# Side-chain swaps in a nanobody against a DUF2958 protein

Target, a DUF2958 domain-containing protein from Acidobacteriota: MPVRDIFPNGVRQSLPPLHSQEGLSDPIVHLKFFTRDADWSWYVTEGSPKGDDFVFFGFVVGLEEEWGHFSLSELTEARGPSGFPIERDLHFKPDRFSRVMAEHRLNAQLEE

Starting nanobody (VHH): EVQLVESGGGLVQAGGSLRLSCVASGITISDHLMAWYRQPPGNERDWVATILDDDTIYADSVKGRFTVSRDNAKNTLYLQMNSLEPEDTATYYCWDGNEQIWGQGTLVTVSS

Here is the predicted structure of the unmutated complex.
Amino acid sequence: MPVRDIFPNGVRQSLPPLHSQEGLSDPIVHLKFFTRDADWSWYVTEGSPKGDDFVFFGFVVGLEEEWGHFSLSELTEARGPSGFPIERDLHFKPDRFSRVMAEHRLNAQLEE
Amino acid sequence: EVQLVESGGGLVQAGGSLRLSCVASGITISDHLMAWYRQPPGNERDWVATILDDDTIYADSVKGRFTVSRDNAKNTLYLQMNSLEPEDTATYYCWDGNEQIWGQGTLVTVSS
Repeated sequence: MPVRDIFPNGVRQSLPPLHSQEGLSDPIVHLKFFTRDADWSWYVTEGSPKGDDFVFFGFVVGLEEEWGHFSLSELTEARGPSGFPIERDLHFKPDRFSRVMAEHRLNAQLEE
Repeated sequence: EVQLVESGGGLVQAGGSLRLSCVASGITISDHLMAWYRQPPGNERDWVATILDDDTIYADSVKGRFTVSRDNAKNTLYLQMNSLEPEDTATYYCWDGNEQIWGQGTLVTVSS
């Protein structure tokens, strides 16, 4: 199936701006992006427009795990090893980071 | 039917206070991510505040003046607005992040 707009305006408007959760030990995760054909996940806590693009802040889980910034254009251009685009998890429910990661790790164990 | 209904908006002088209410029906919001947004006239909808469990976060422009809370027994979300400024003039919307639904909005006008 073709990848549609992974970050529609309604979702964009609901995301708190960059730095809104700065300093919180257990921030709220609002969105999840993922790869269908690899084990990469982007757990987004906040974001803001930057020029014609959009910059997210979140926790990225791939070969390693780290907090960082990444752009909508980077996500839109990226492809997994089998050529699949990055997708937004349409069933993701916002939750605090600690609970999101507990579920992430449980799901990873069940796939083994 | 699931609904969020805001009330409590009105005309108030600068320096004044208002309390907005958002009554939920058809769902229980006690464990949901809930938020307030506002749309100033002629502008985009801006994030104001979020509550999840006992954690609250606020936009910088309202920190120290606005307080979000909820009453689980009444299934109601509140926004207490103090020290109001003309720049706070907007339609205020309640949002349920788990259900991804909006209320109809309640207009707040702050006169100088």

The site is mostly loops, with some helix and strand residues. At the start, the binder's CDR2 meets target Gln21, Leu24, Ile28, Asp95, Arg96 and Arg99, while CDR1 rests on Ile28 and Pro94. CDR3 reaches target Ser14 and Lys93, and the framework covers Ser14, Pro16, Pro17 and Ser20. Numbering is sequential along each chain, with no antibody scheme.

All structures and binding effects here are computed, not measured. Each mutant is built on the best design so far and compared with it.

## N98Q

Is predicted binding diminished in the N98Q mutant? No, it is about the same. In CDR3, Asn98 makes a backbone hydrogen bond to target Lys93, whereas the longer glutamine bonds to the backbone of target Pro94. The exchange appears even, and Asn98 stays.

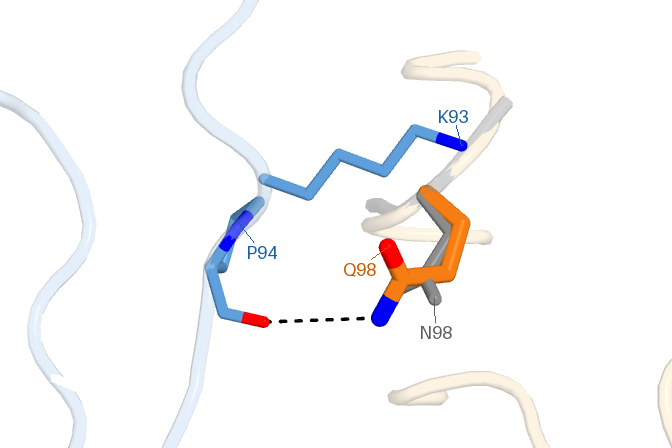
N98Q beside target Lys93 and Pro94, with the old side chain gray, the new one orange and target residues blue. These views use one predicted model apiece and draw its polar contacts as dashes; the text goes by what most predictions agree on, which may be fewer bonds.

## D53Q

How does D53Q affect the computed favourability of binding? It goes down. Asp53 in CDR2 lies against target Arg96 and forms salt bridges with Arg96 and Arg99. With neutral glutamine the binder has no reliable placement, plausibly because that charge pairing is gone.

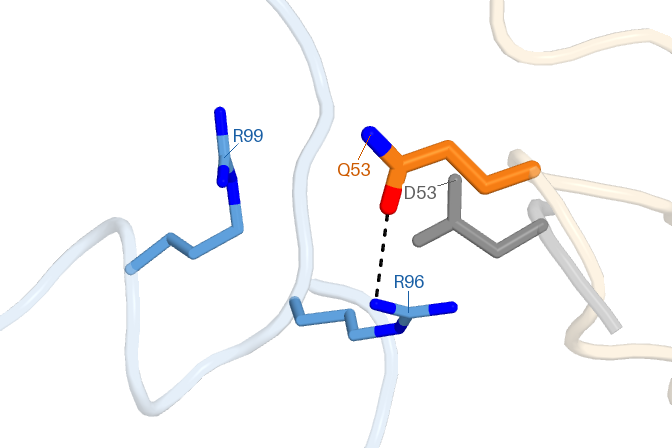
D53Q with target Arg96 and Arg99.

## Q100L

Is the Q100L mutant predicted to bind more tightly or more loosely than the best design so far? More loosely. Gln100 in CDR3 has no consistent contact with the target, and the leucine mutant's position is uncertain, so the contacts do not explain the loss.

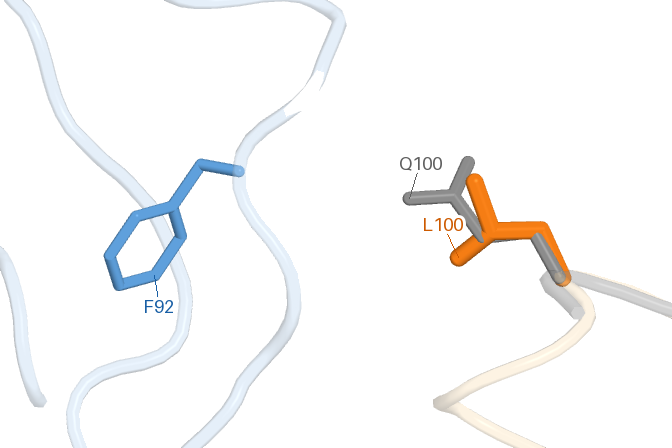
Q100L with target Phe92.

## W95K

For predicted binding, is W95K an upgrade or a downgrade? A downgrade. Trp95 in CDR3 rests against target Ser14, and the lysine mutant yields no dependable complex. A flexible, charged chain is probably a poor substitute for the broad ring.

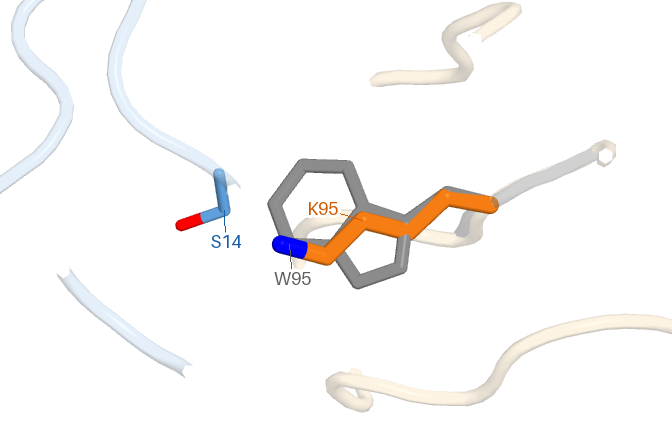
W95K laid onto the earlier design's pose, with target Ser14.

## L52W

Does L52W diminish modelled binding? Yes, it does. Leu52 in CDR2 sits against target Ile28 and Asp95. With tryptophan the binder cannot be placed with confidence, perhaps because the double ring is too large for this space.

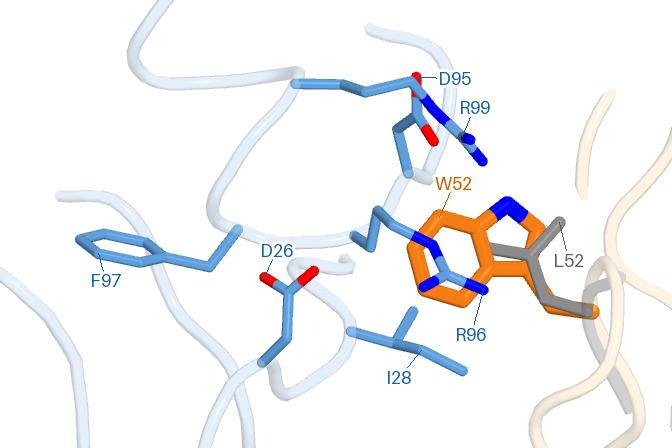
L52W laid onto the earlier design's pose, with target residues including Ile28, Asp95 and Arg96.

## D53Y

What happens to the predicted favourability of binding with D53Y? It falls. Tyrosine lacks the charge that lets binder Asp53 pair with target Arg96 and Arg99, and no clear binding arrangement emerges. Aromatic rings can stack on arginine, but that seems to be no replacement for an acid here.

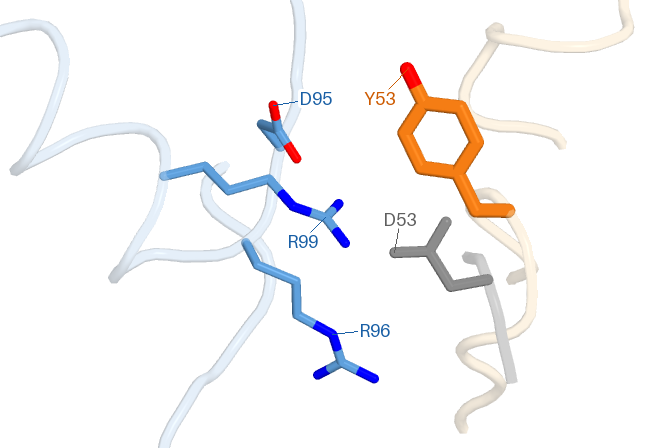
D53Y with target Asp95, Arg96 and Arg99.

## L33V

Is the L33V mutant expected to hold the target more tightly or more loosely? More tightly. In CDR1, valine keeps leucine's contacts with target Ile28 and Pro94. Elsewhere, binder Trp95 now reaches target His30, and framework Trp102 meets target Ser14. The shorter hydrophobic side chain may let the surfaces settle closer together. L33V is carried forward.

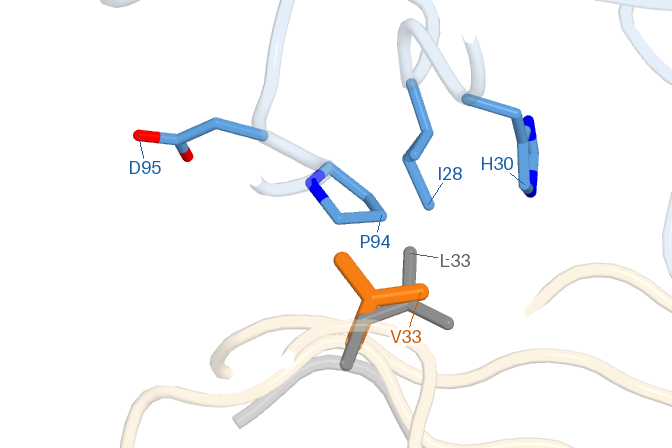
L33V with target Ile28, His30, Pro94 and Asp95.

## D53E

Is D53E an upgrade or a downgrade for computed binding? An upgrade. Both acids form salt bridges from CDR2 to target Arg96 and Arg99, so the partners alone do not explain the gain. Glutamate's extra methylene may let the charges meet with better geometry. D53E joins L33V in the best design so far.

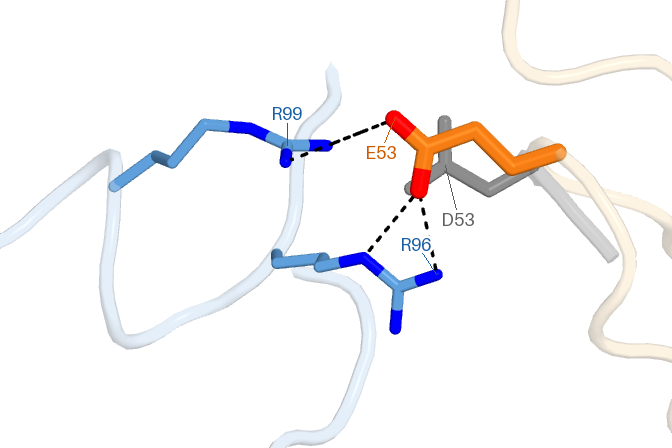
D53E with target Arg96 and Arg99.

## G97W

Is predicted binding diminished by G97W? Yes, diminished. Gly97 in CDR3 only grazes target Pro94, while tryptophan lies against Phe92, Lys93 and Pro94, and the binder shifts.

Binder Val33 gains target Lys93, binder Thr50 gains target Ile28, and binder Asp54 forms a salt bridge with target Arg99. However, binder Val33 and Leu52 both leave target Ile28, and framework Trp47 leaves target Pro17. The new contacts apparently fail to repay the packing they displace.

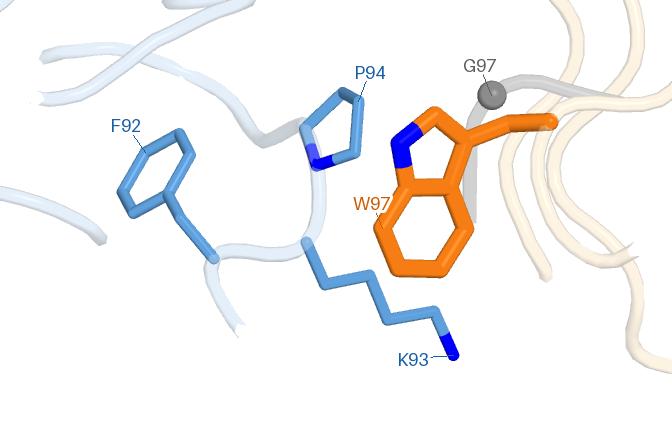
G97W with target Phe92, Lys93 and Pro94.

## N98K

How is the modelled favourability of binding affected by N98K? It goes down. In the best design so far, CDR3's Asn98 just brushes target Lys93 and Pro94. The new lysine lies against target Lys93, where repulsion between like charges may outweigh the added contact. That would fit the earlier tolerance of neutral glutamine.

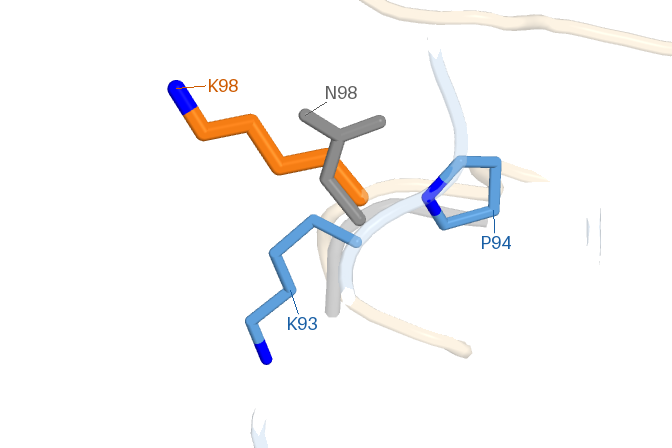
N98K with target Lys93 and Pro94.

## L52F

Is binding predicted to be tighter or looser with L52F? Tighter. Leu52 in CDR2 by now touches target Ile28, Asp95 and Arg96. Phenylalanine keeps Ile28 and Arg96, gives up Asp95 and adds a backbone hydrogen bond to Arg96. Binder Asp55 also gains target Leu24, while binder Trp95 loses target His30.

A single ring may fill this space better than leucine does, without the bulk of tryptophan. L52F is kept alongside L33V and D53E.

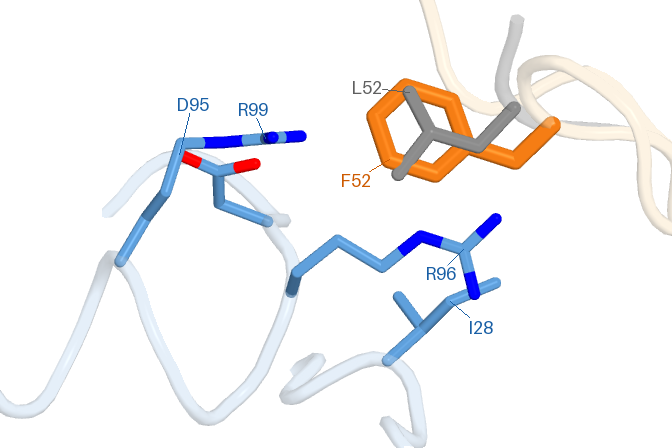
L52F with target Ile28, Asp95, Arg96 and Arg99.

## F52R

For expected binding, is F52R an upgrade or a downgrade? A large downgrade. The swap removes the CDR2 ring that rests on target Ile28 and Arg96, and the mutant finds no convincing fit. A positive charge is probably ill suited both to the nonpolar isoleucine and to the target's nearby arginines.

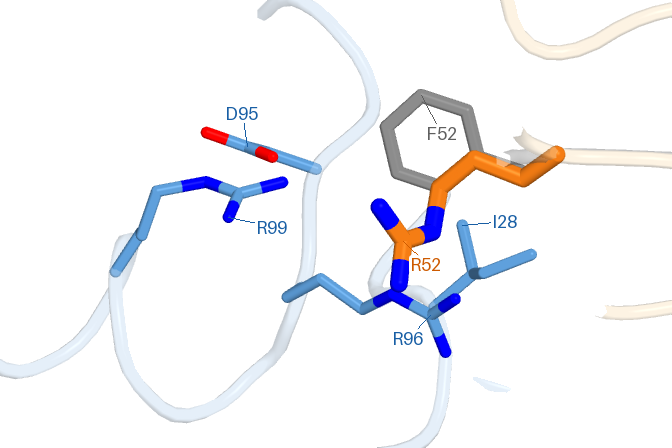
F52R laid onto the earlier design's pose, with target Ile28, Asp95, Arg96 and Arg99.

## V33Y

Is computed binding diminished in the V33Y mutant? Yes, it is. Tyrosine in CDR1 retains valine's contacts with target Ile28 and Pro94 and adds His30, while binder Phe52 gains target Asp95. These additions do not account for the decline. Since valine also beats leucine, a likely reading is that the position prefers a compact side chain.

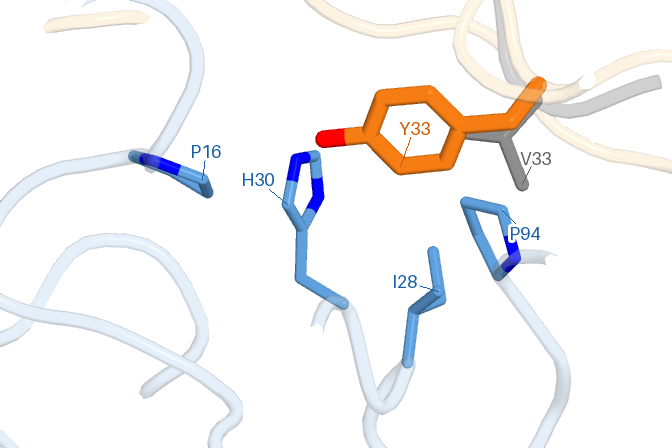
V33Y with target Pro16, Ile28, His30 and Pro94.

## E53N

What does E53N do to the predicted favourability of binding? It lowers it sharply. Asparagine cannot reproduce the salt bridges from binder Glu53 to target Arg96 and Arg99, and the complex becomes uncertain. Glutamine, tyrosine and asparagine all lose to an acid here, which points to negative charge as the requirement.

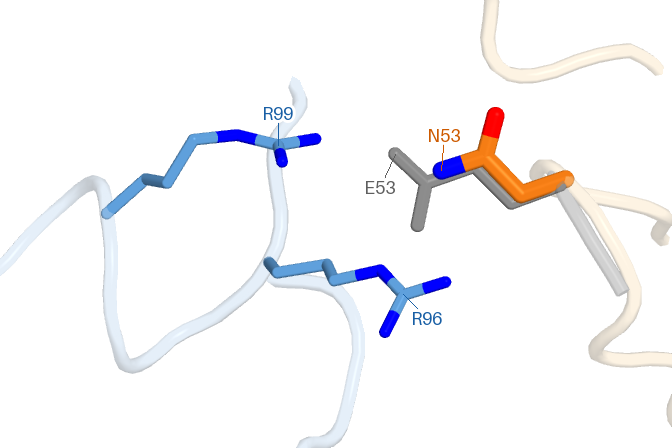
E53N with target Arg96 and Arg99.

## D55Y

Is the D55Y mutant modelled as binding more tightly or more loosely? Far more loosely. Asp55 in CDR2 touches target Leu24 and forms a salt bridge with Arg96. Tyrosine lies against target Leu24, Ile28 and Arg96 but cannot make that bridge.

Binder Phe52 gains target Asp95, but binder Ile57 loses target Leu24, and binder Asn98 loses its backbone hydrogen bond to target Lys93. The missing charge pair is probably the main cost, though these other losses may contribute.

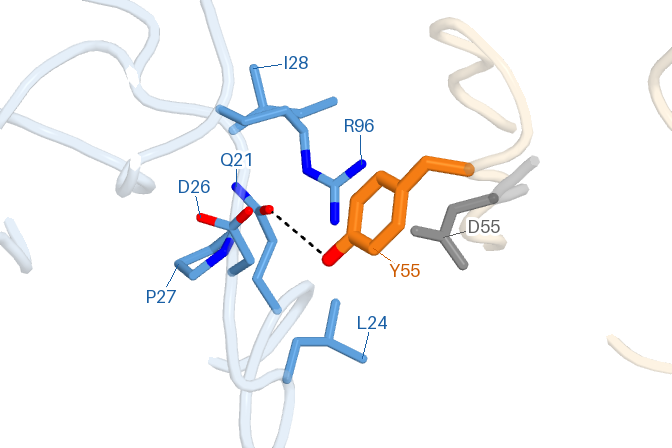
D55Y with target residues including Leu24, Ile28 and Arg96.

## V33N

Is V33N an upgrade or a downgrade for predicted binding? A steep downgrade. Val33 in CDR1 nestles against target Ile28 and Pro94, whereas the asparagine mutant has no well-defined placement. The side chains are similar in size, so the likely problem is burying a polar amide against a nonpolar patch.

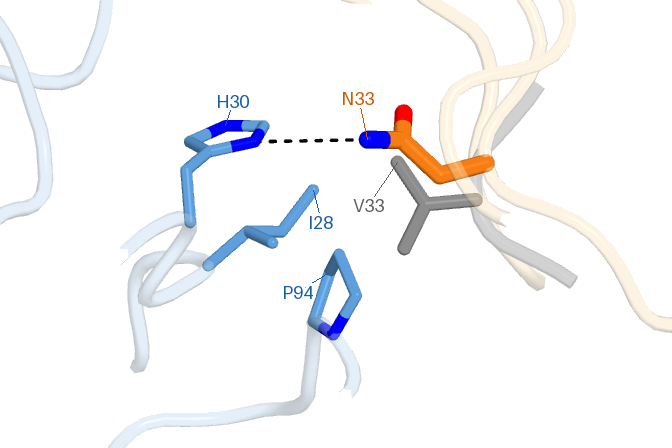
V33N with target Ile28, His30 and Pro94.

## The resulting design

The best design overall carries L33V, L52F and D53E. It is predicted to bind far better than the starting nanobody, with moderate confidence in the modelled interface.

Final sequence: EVQLVESGGGLVQAGGSLRLSCVASGITISDHVMAWYRQPPGNERDWVATIFEDDTIYADSVKGRFTVSRDNAKNTLYLQMNSLEPEDTATYYCWDGNEQIWGQGTLVTVSS

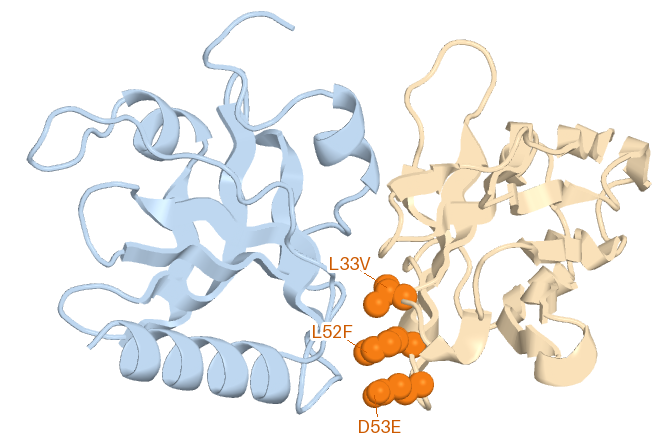
The whole final complex, with the target pale blue, the binder pale orange and the side chains that differ from the start as orange spheres.

## What this target wants from a binder

The predictions favour acids in CDR2 facing the target's arginines: glutamate at binder position 53 for Arg96 and Arg99, and aspartate at 55 for Arg96. Around target Ile28 they favour hydrophobic side chains of matched size, with a compact valine at binder position 33 and phenylalanine's single ring at 52.

Binder Tyr37, Trp95 and Trp102 gather on target Ser14, with Tyr37 hydrogen-bonding to its backbone. Binder Trp47 covers target Pro16, Pro17 and Ser20, and binder Ile57 meets target Gln21 and Leu24. Of these supporting positions only 95 is tested, and tryptophan is preferred to lysine. A neutral amide suits binder position 98, and Gly97 and Gln100 fare better than the replacements tried.

The predictions disfavour removing the acid at binder position 53 or 55, placing positive charge at 52, 95 or 98, and putting a polar or bulky residue at 33. They also disfavour tryptophan at 52 or 97. Added contact seems to be a poor bargain when it costs a salt bridge to target Arg96 or pulls binder positions 33 and 52 away from target Ile28.